# Reshaping a minibinder against a ParB N-terminal domain-containing protein

A tryptophan, with binder side chains gathered around its broad ring, marked the modelled binding site on the target, a ParB N-terminal domain-containing protein from Actinomycetes. All structures and binding effects described here were computed rather than measured.

Target sequence: MTNPSRIPLAELFRDYENGDQSSWSDERAWITTQHPRRLARIRDEIQSGFFPPVRLDFAERRVVDGHHRLIAAEQLGLEDVPVADAWDDSGWAEFASPQGDDDKEEASA

Starting minibinder, 75 residues: SLAELEKAMNEAGREFLEIVREEKKSGKFERRGLMRRLFAHFLPIYMRYKASAAGRALIKKLLRKHYKDVLKEIQ

This is the structural model for those sequences.
């Protein structure tokens, strides 16, 4: 079995957990109110062609990383997004990489 | 050896879980960025064993296990 490389946003929001037992509605609201500048930057990056894959646990049907990119993609009206296995070693360096400076300045404790 | 890798990962995983428990009790726990924190906690082990395909496969397995253990703790 091969994992898909892209999943429709509607399928992701319907079938995958955000990982914290909260709803996607609650997650969207929190990210939108707390990180509006990060969302704007991510939307700009997506429109310029930069979209690191959303990291999923396919067996557990859970988004492990990429929540902000998902909300940004939704705001842009994208039909689907790139995805990858969260546990693939190609993603480990990404998880340890620093975020953009604007997002670090906006982050709450 | 792979046995040394597994021992190191399990010790680090128990250590991380205790940190999470303490943050929950003190009201400091933040769920966002959890996976990135977990990776950072294992990073020295990853750097030591990353050249080996067998080592990377074991790290993948144990990382997923420890992530799931933390999720259970915060539920």
């Amino acid at each position: 079995m091969t994992n898909p490389s892209r999943i429709p946003l509607a399928e992701l929001f319907r079938d995958y957990e955000n990982g914290d037992q909260s709803s996607w509605s609650d997650e969207r609201a929190w990210i939108t109110t707390q990180h509006p500048r990060r969302l704007a930057r991510i939307r700009d990056e997506i429109q310029s062609g930069f979209f690191p894959p959303v990291r999923l646990d396919f067996a557990e049907r859970r988004v492990v990383d990429g929540h902000h990119r998902l909300i940004a993609a939704e705001q842009l009206g994208l039909e689907d997004v790139p995805v990858a296995d969260a546990w693939d070693d190609s993603g480990w360096a990404e998880f340890a990489s620093p975020q953009g400076d604007d997002d670090k300045e906006e982050a709450s404790a | 050896s792979l046995a040394e890798l597994e021992k190191a990962m399990n010790e680090a995983g128990r250590e991380f879980l205790e940190i999470v428990r303490e943050e929950k009790k003190s009201g400091k726990f933040e769920r966002r960025g959890l996976m990135r924190r977990l990776f950072a906690h294992f990073l020295p082990i990853y750097m030591r064993y990353k050249a080996s395909a067998a080592g990377r496969a074991l790290i993948k397995k144990l990382l997923r296990k420890h992530y799931k253990d933390v999720l259970k703790e915060i539920q």

That residue was target Trp87, which formed an aromatic patch with target Trp92 and Phe95. The binder's second and third helices covered the patch, while their arginines and lysines paired with acidic residues around it. Each mutant was built on, and compared with, the best design so far, called the template.

## The acidic rim and the aromatic patch

When arginine 56 to histidine was introduced into the template's third helix, predicted binding weakened. The arginine had formed a salt bridge with target Asp89. Histidine, shorter and mostly neutral, probably could not replace it, although the mutant could not be placed reliably on the target. The template stayed unchanged.

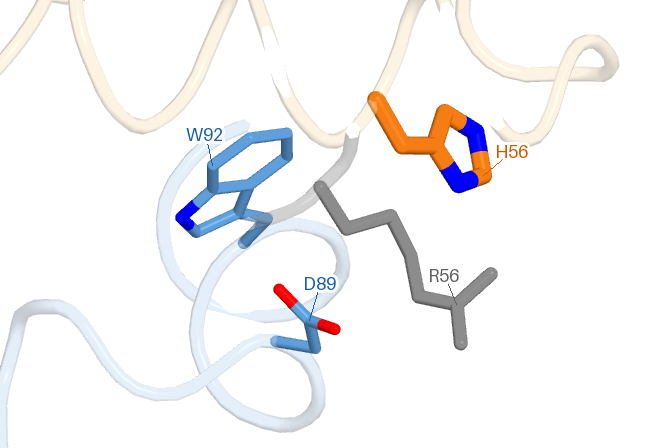
Arginine 56 to histidine near target Asp89 and Trp92, with the old side chain gray, the new one orange and target residues blue. These views use one predicted model apiece and draw its polar contacts as dashes; the discussion ignores those that don't recur across predictions.

With lysine 68 to arginine, further along that helix, predicted binding held steady. Both side chains formed a salt bridge with target Glu60, and arginine also lay against it. Either positive residue apparently sufficed, and lysine stayed.

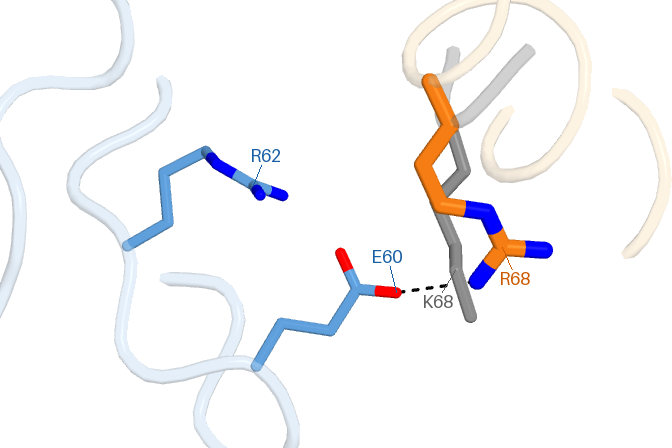
Lysine 68 to arginine beside target Glu60 and Arg62.

Given phenylalanine 39 to tryptophan in the second helix, the mutant was expected to equal the template in binding. The larger ring kept contact with target Trp92 and Phe95 and also reached Trp87, while binder Gln75 lost its hydrogen bond to target Gln21. Extra aromatic surface brought no evident net benefit and was not adopted.

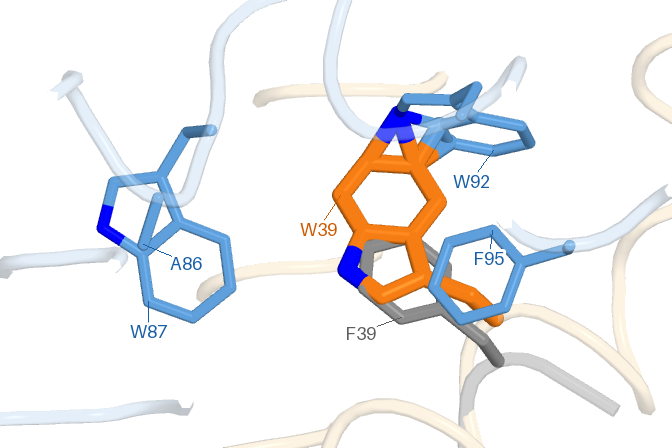
Phenylalanine 39 to tryptophan among target Trp87, Trp92 and Phe95.

Against the template, a mutant combining arginine 36 to glutamate, isoleucine 59 to glutamate and arginine 64 to lysine was predicted to lose heavily on binding. In the second helix, Arg36 had paired with target Asp65. In the third, Ile59 had touched target Trp92, and Arg64 had bridged target Asp57 and Glu60. New negative charges plausibly suited this acidic surface poorly, but no dependable model of the complex emerged, and the mutant was dropped.

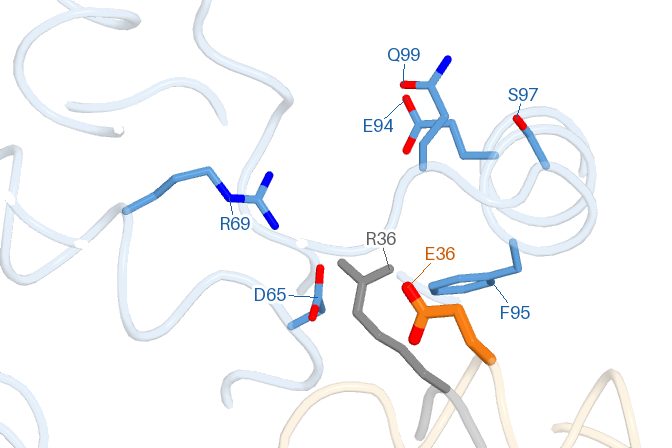
Arginine 36 to glutamate near target Asp65, Arg69, Glu94 and Phe95.

When arginine 36 to valine and arginine 56 to lysine were introduced together, predicted binding fell sharply. Valine could not maintain the salt bridge to target Asp65, and lysine, though positive, might have reached target Asp89 less well. The binding geometry was uncertain, neither substitution could be singled out, and both were discarded.

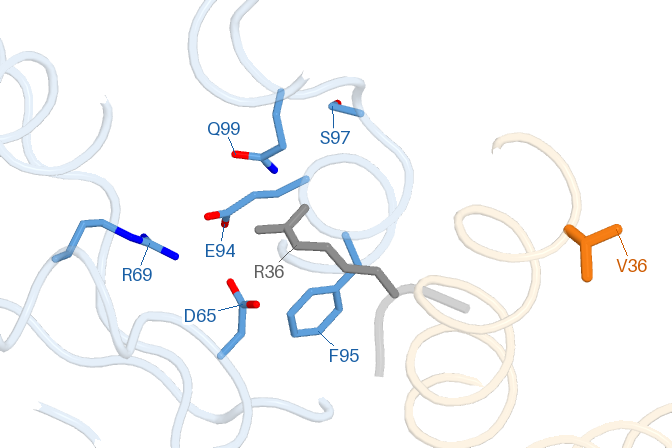
Arginine 36 to valine, laid onto the template's pose, near target Asp65, Arg69 and Phe95.

With phenylalanine 39 to methionine, predicted binding improved. Methionine retained the contacts with target Trp92 and Phe95 and added Gly91, while binder Phe42 and Leu43 settled against target Trp92. Since tryptophan had made no difference here, a flexible hydrophobic chain probably fitted better than a rigid ring. Some contacts elsewhere lapsed, including that of binder Lys60 with target Trp92, but this mutant became the template.

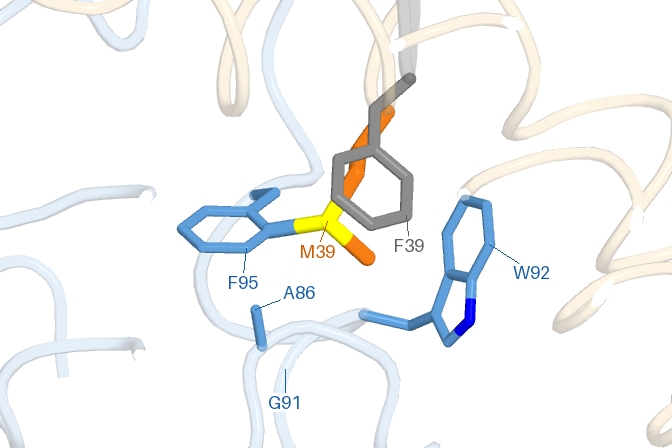
Phenylalanine 39 to methionine beside target Gly91, Trp92 and Phe95.

## The second helix and the loop before it

Given glutamate 30 to leucine, arginine 36 to alanine and arginine 56 to serine, the mutant was expected to fall short of the template in binding. Glu30, in the binder's loop, had rested against target Trp30. Binder Arg36 had paired with target Asp65 and Glu94, and binder Arg56 with target Asp89. Losing these charge pairs may have mattered, though the modelled complex was too uncertain to tell. Nothing was carried forward.

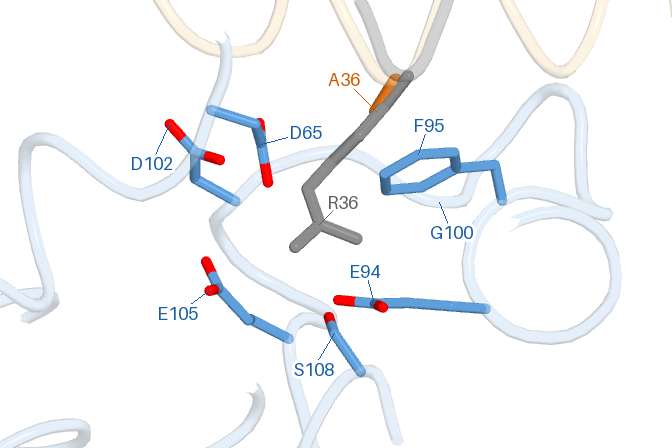
Arginine 36 to alanine, overlaid on the template's pose, near target Asp65, Glu94 and Phe95.

Against the template, arginine 32 to glutamate with alanine 40 to glycine lost on predicted binding and was set aside. Position 32 traded its salt bridge with target Glu27 and its contact with Trp30 for a salt bridge with target Arg38 and a hydrogen bond to His35. Binder Gly40 only grazed target Phe95. The trade may have been unfavorable, or glycine may have loosened the second helix.

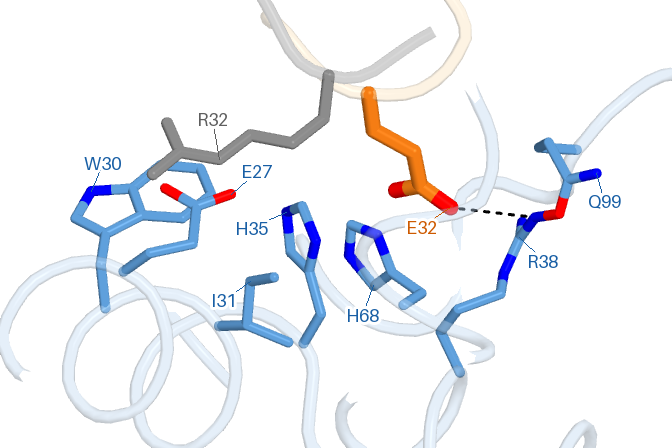
Arginine 32 to glutamate among target Glu27, Trp30, His35 and Arg38.

When alanine 40 to asparagine was introduced alone, predicted binding was essentially unchanged. Alanine had made no lasting contact, whereas asparagine touched target Phe95. A polar amide presumably gained little from an aromatic neighbor, and alanine remained.

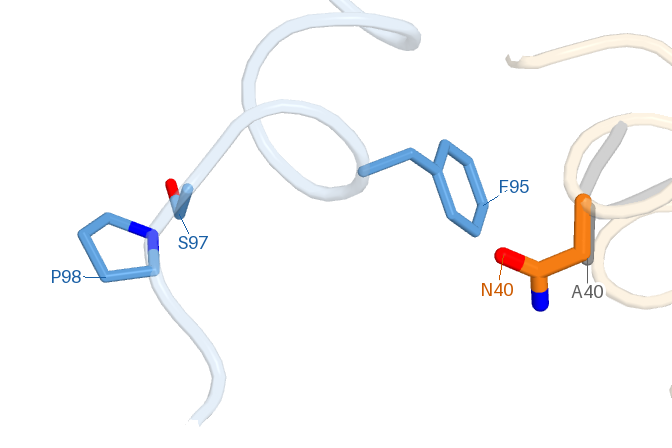
Alanine 40 to asparagine near target Phe95, Ser97 and Pro98.

With arginine 36 to tryptophan, tyrosine 46 to leucine and arginine 64 to methionine, predicted binding weakened greatly. These substitutions removed the charged partners of target Asp65, Glu94, Asp57 and Glu60, along with a ring that had lain against target Trp92. Without a trustworthy bound structure, the cause remained open, and the template stood.

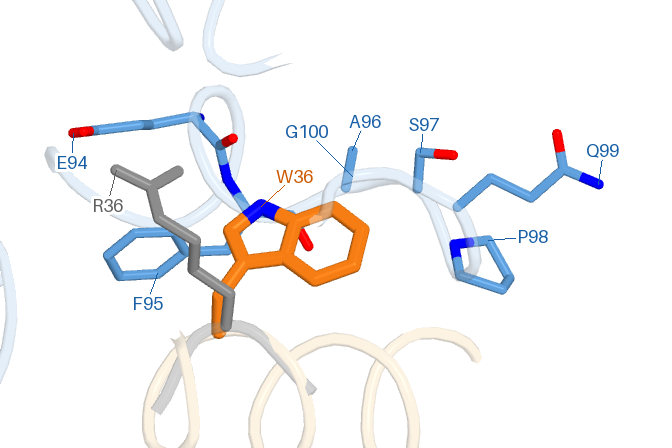
Arginine 36 to tryptophan, superimposed on the template's pose, near target Glu94, Phe95 and Gln99.

Given arginine 36 to leucine and, at the binder's tail, glutamine 75 to threonine, the mutant was expected to match the template in binding. Leu36 gave up arginine's salt bridges but still touched target Phe95, while Thr75 lay against target Asp20 and Gln21, where glutamine had made only glancing contact. The pair was not kept, but it suggested that binder Arg36 was replaceable and need not have caused the earlier losses.

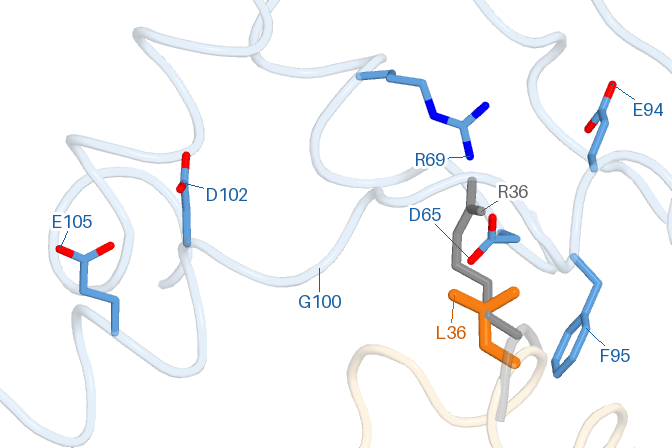
Arginine 36 to leucine near target Asp65, Glu94 and Phe95.

## Around target Ala86 and Trp30

Against the template, the combination of leucine 17 to glutamine, methionine 35 to tyrosine and leucine 43 to glutamate won on predicted binding, and all were carried forward. Tyr35 kept methionine's contacts with target Val64, Asp65 and Trp87, added Arg55 and Ala86, and hydrogen-bonded to the Ala86 backbone. Position 17, in the first helix, still made no steady contact, and position 43 still touched target Trp92. Tyrosine, offering both a packing surface and a polar tip, seemed the likeliest contributor, but it was not tested alone.

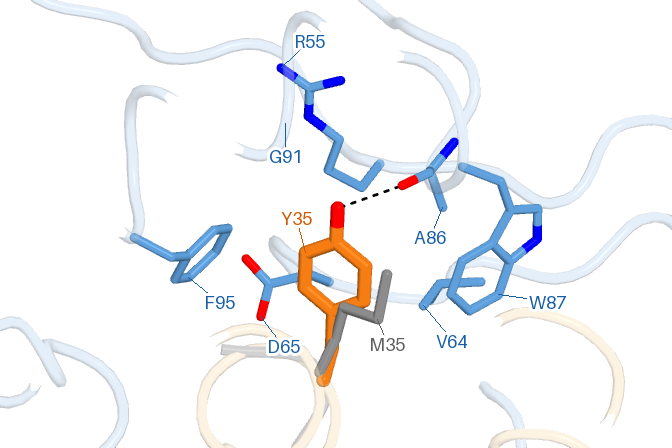
Methionine 35 to tyrosine among target Arg55, Val64, Asp65, Ala86 and Trp87.

When glycine 33 to lysine and tyrosine 35 to histidine were introduced, predicted binding stayed about level. Histidine packed less against target Ala86 but preserved the backbone hydrogen bond, suggesting that another polar ring could serve. Lys33 formed a salt bridge with target Asp102, whereas glycine had merely brushed target Asp103. Neither substitution was retained.

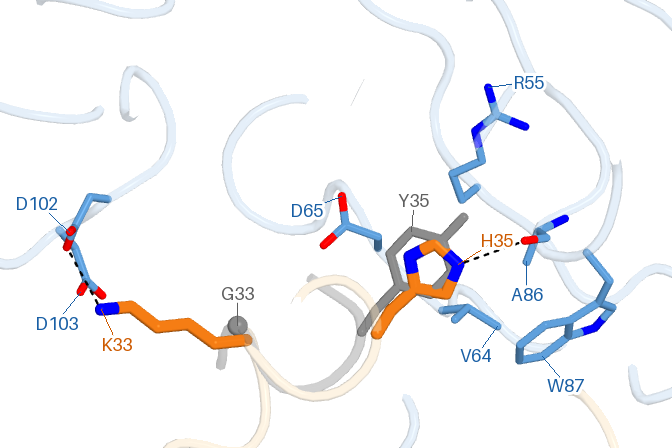
Tyrosine 35 to histidine and glycine 33 to lysine, with target Ala86, Trp87, Asp102 and Asp103.

With glutamate 30 to aspartate and arginine 32 to tyrosine, predicted binding improved, giving a new template. Tyr32 replaced the salt bridge to target Glu27 with a hydrogen bond, kept contact with target Trp30, and spread across Ile31, His35, His67 and His68. Position 30 had no steady contact before or after, so the ring's broader packing was the more plausible explanation, though it was not isolated.

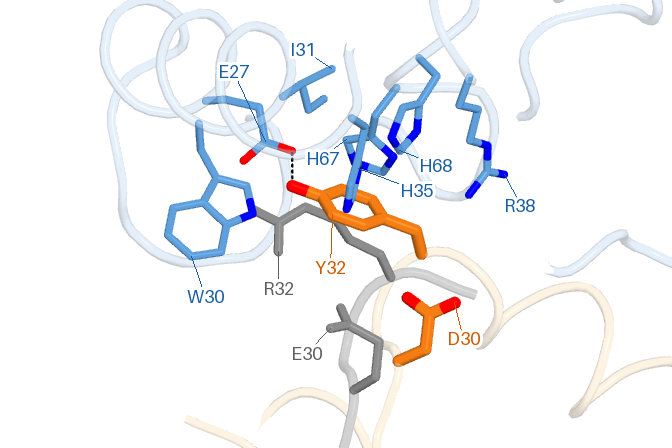
Arginine 32 to tyrosine and glutamate 30 to aspartate, with target Glu27, Trp30, Ile31, His35, His67 and His68.

## From target Trp92 to Asp20

Given tyrosine 32 back to arginine and tyrosine 46 to arginine, the mutant was expected to fall far short of the template in binding. Arg32 retreated to target Glu27 and Trp30, while Arg46 still touched target Trp92. The loss exceeded the preceding gain, hinting that the ring at binder position 46 also mattered. Both tyrosines stayed.

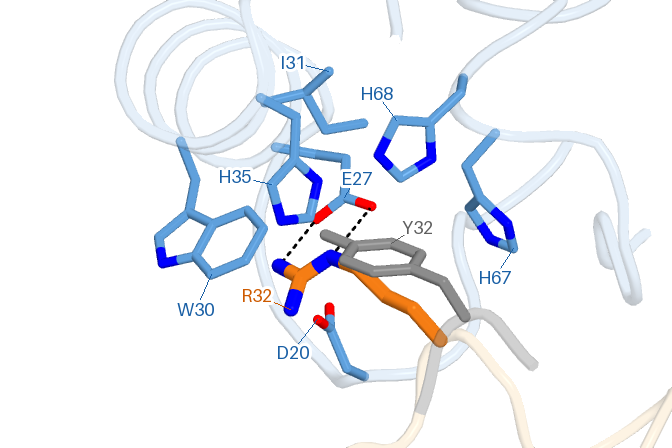
Tyrosine 32 to arginine near target Glu27, Trp30, His67 and His68.

Against the template, leucine 38 to asparagine, glutamate 43 to aspartate and arginine 56 to asparagine together lost badly on predicted binding. Position 38 let go of target Trp87, Asp43 scarcely reached target Trp92, and Asn56 only skimmed target Asp89, without a salt bridge. Short polar side chains apparently could not sustain these contacts, and the mutant was rejected.

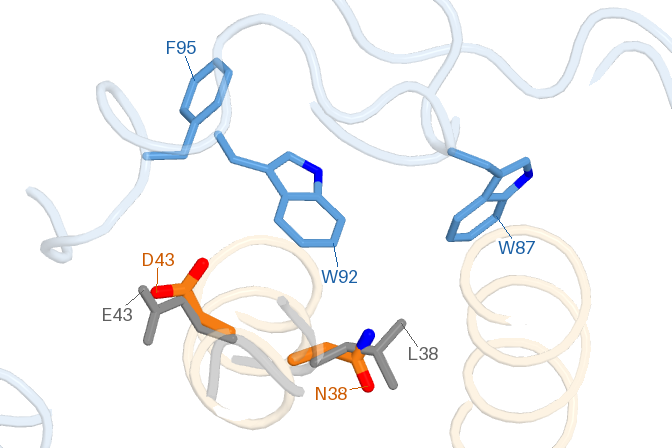
Glutamate 43 to aspartate and leucine 38 to asparagine, with target Trp87, Trp92 and Phe95.

When arginine 31 to glutamate, phenylalanine 42 to tryptophan and tyrosine 67 to phenylalanine were introduced, predicted binding dropped steeply. Arg31 had formed salt bridges with target Asp20 and Glu27, so reversing its charge probably caused repulsion. Altered packing of position 42 against target Trp92, or of position 67 against target Val64 and Trp87, could also have contributed. The mutant's placement was unresolved, and the template was kept.

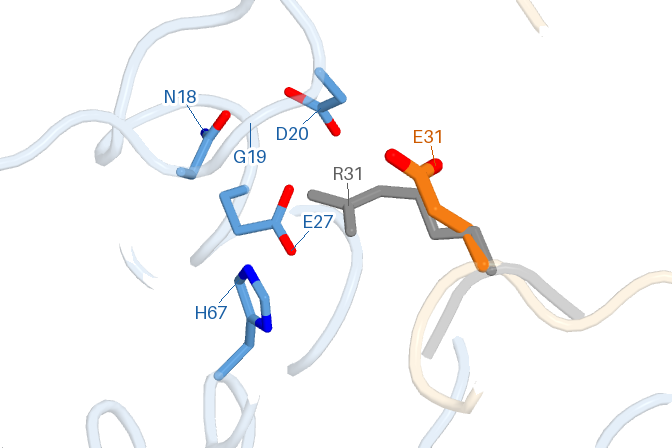
Arginine 31 to glutamate, laid onto the template's pose, near target Asn18, Asp20 and Glu27.

## The whole interface

The best design overall carried Gln17, Asp30, Tyr32, Tyr35, Met39 and Glu43, and was predicted to bind far better than the starting minibinder.

Final sequence: SLAELEKAMNEAGREFQEIVREEKKSGKFDRYGLYRRLMAHFEPIYMRYKASAAGRALIKKLLRKHYKDVLKEIQ

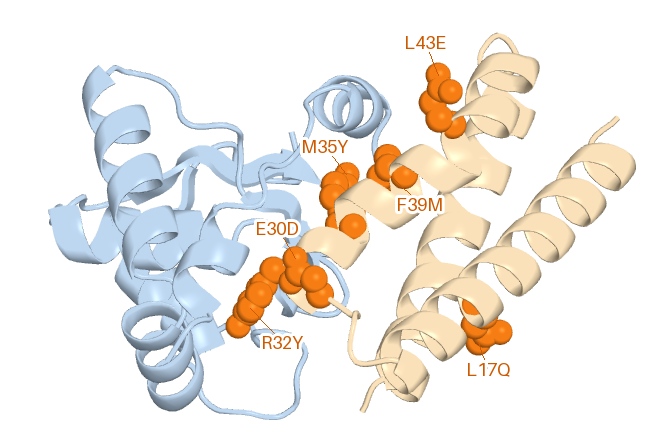
The final complex, with the target pale blue, the binder pale orange and side chains that differ from the start as orange spheres.

The predictions favored a largely hydrophobic cover over target Trp87, Trp92 and Phe95, supplied by binder Leu38, Met39, Phe42, Tyr46, Leu63 and Tyr67. Flexible methionine at 39 was the only gain traced to a single substitution. The favored designs also had rings able to hydrogen-bond: tyrosine at 32, facing target Glu27, and tyrosine or histidine at 35, facing the backbone of target Ala86.

Around this core, the predictions favored positive partners for the target's acids, most clearly arginine at binder position 56 and more tentatively at 31 and 64. Position 68 accepted lysine or arginine, and 36 tolerated leucine alongside Thr75. The changes to avoid, judged mostly from combined substitutions, were turning interface arginines into glutamates, replacing Arg56 or Tyr46, and setting short polar side chains against target Trp87 and Trp92.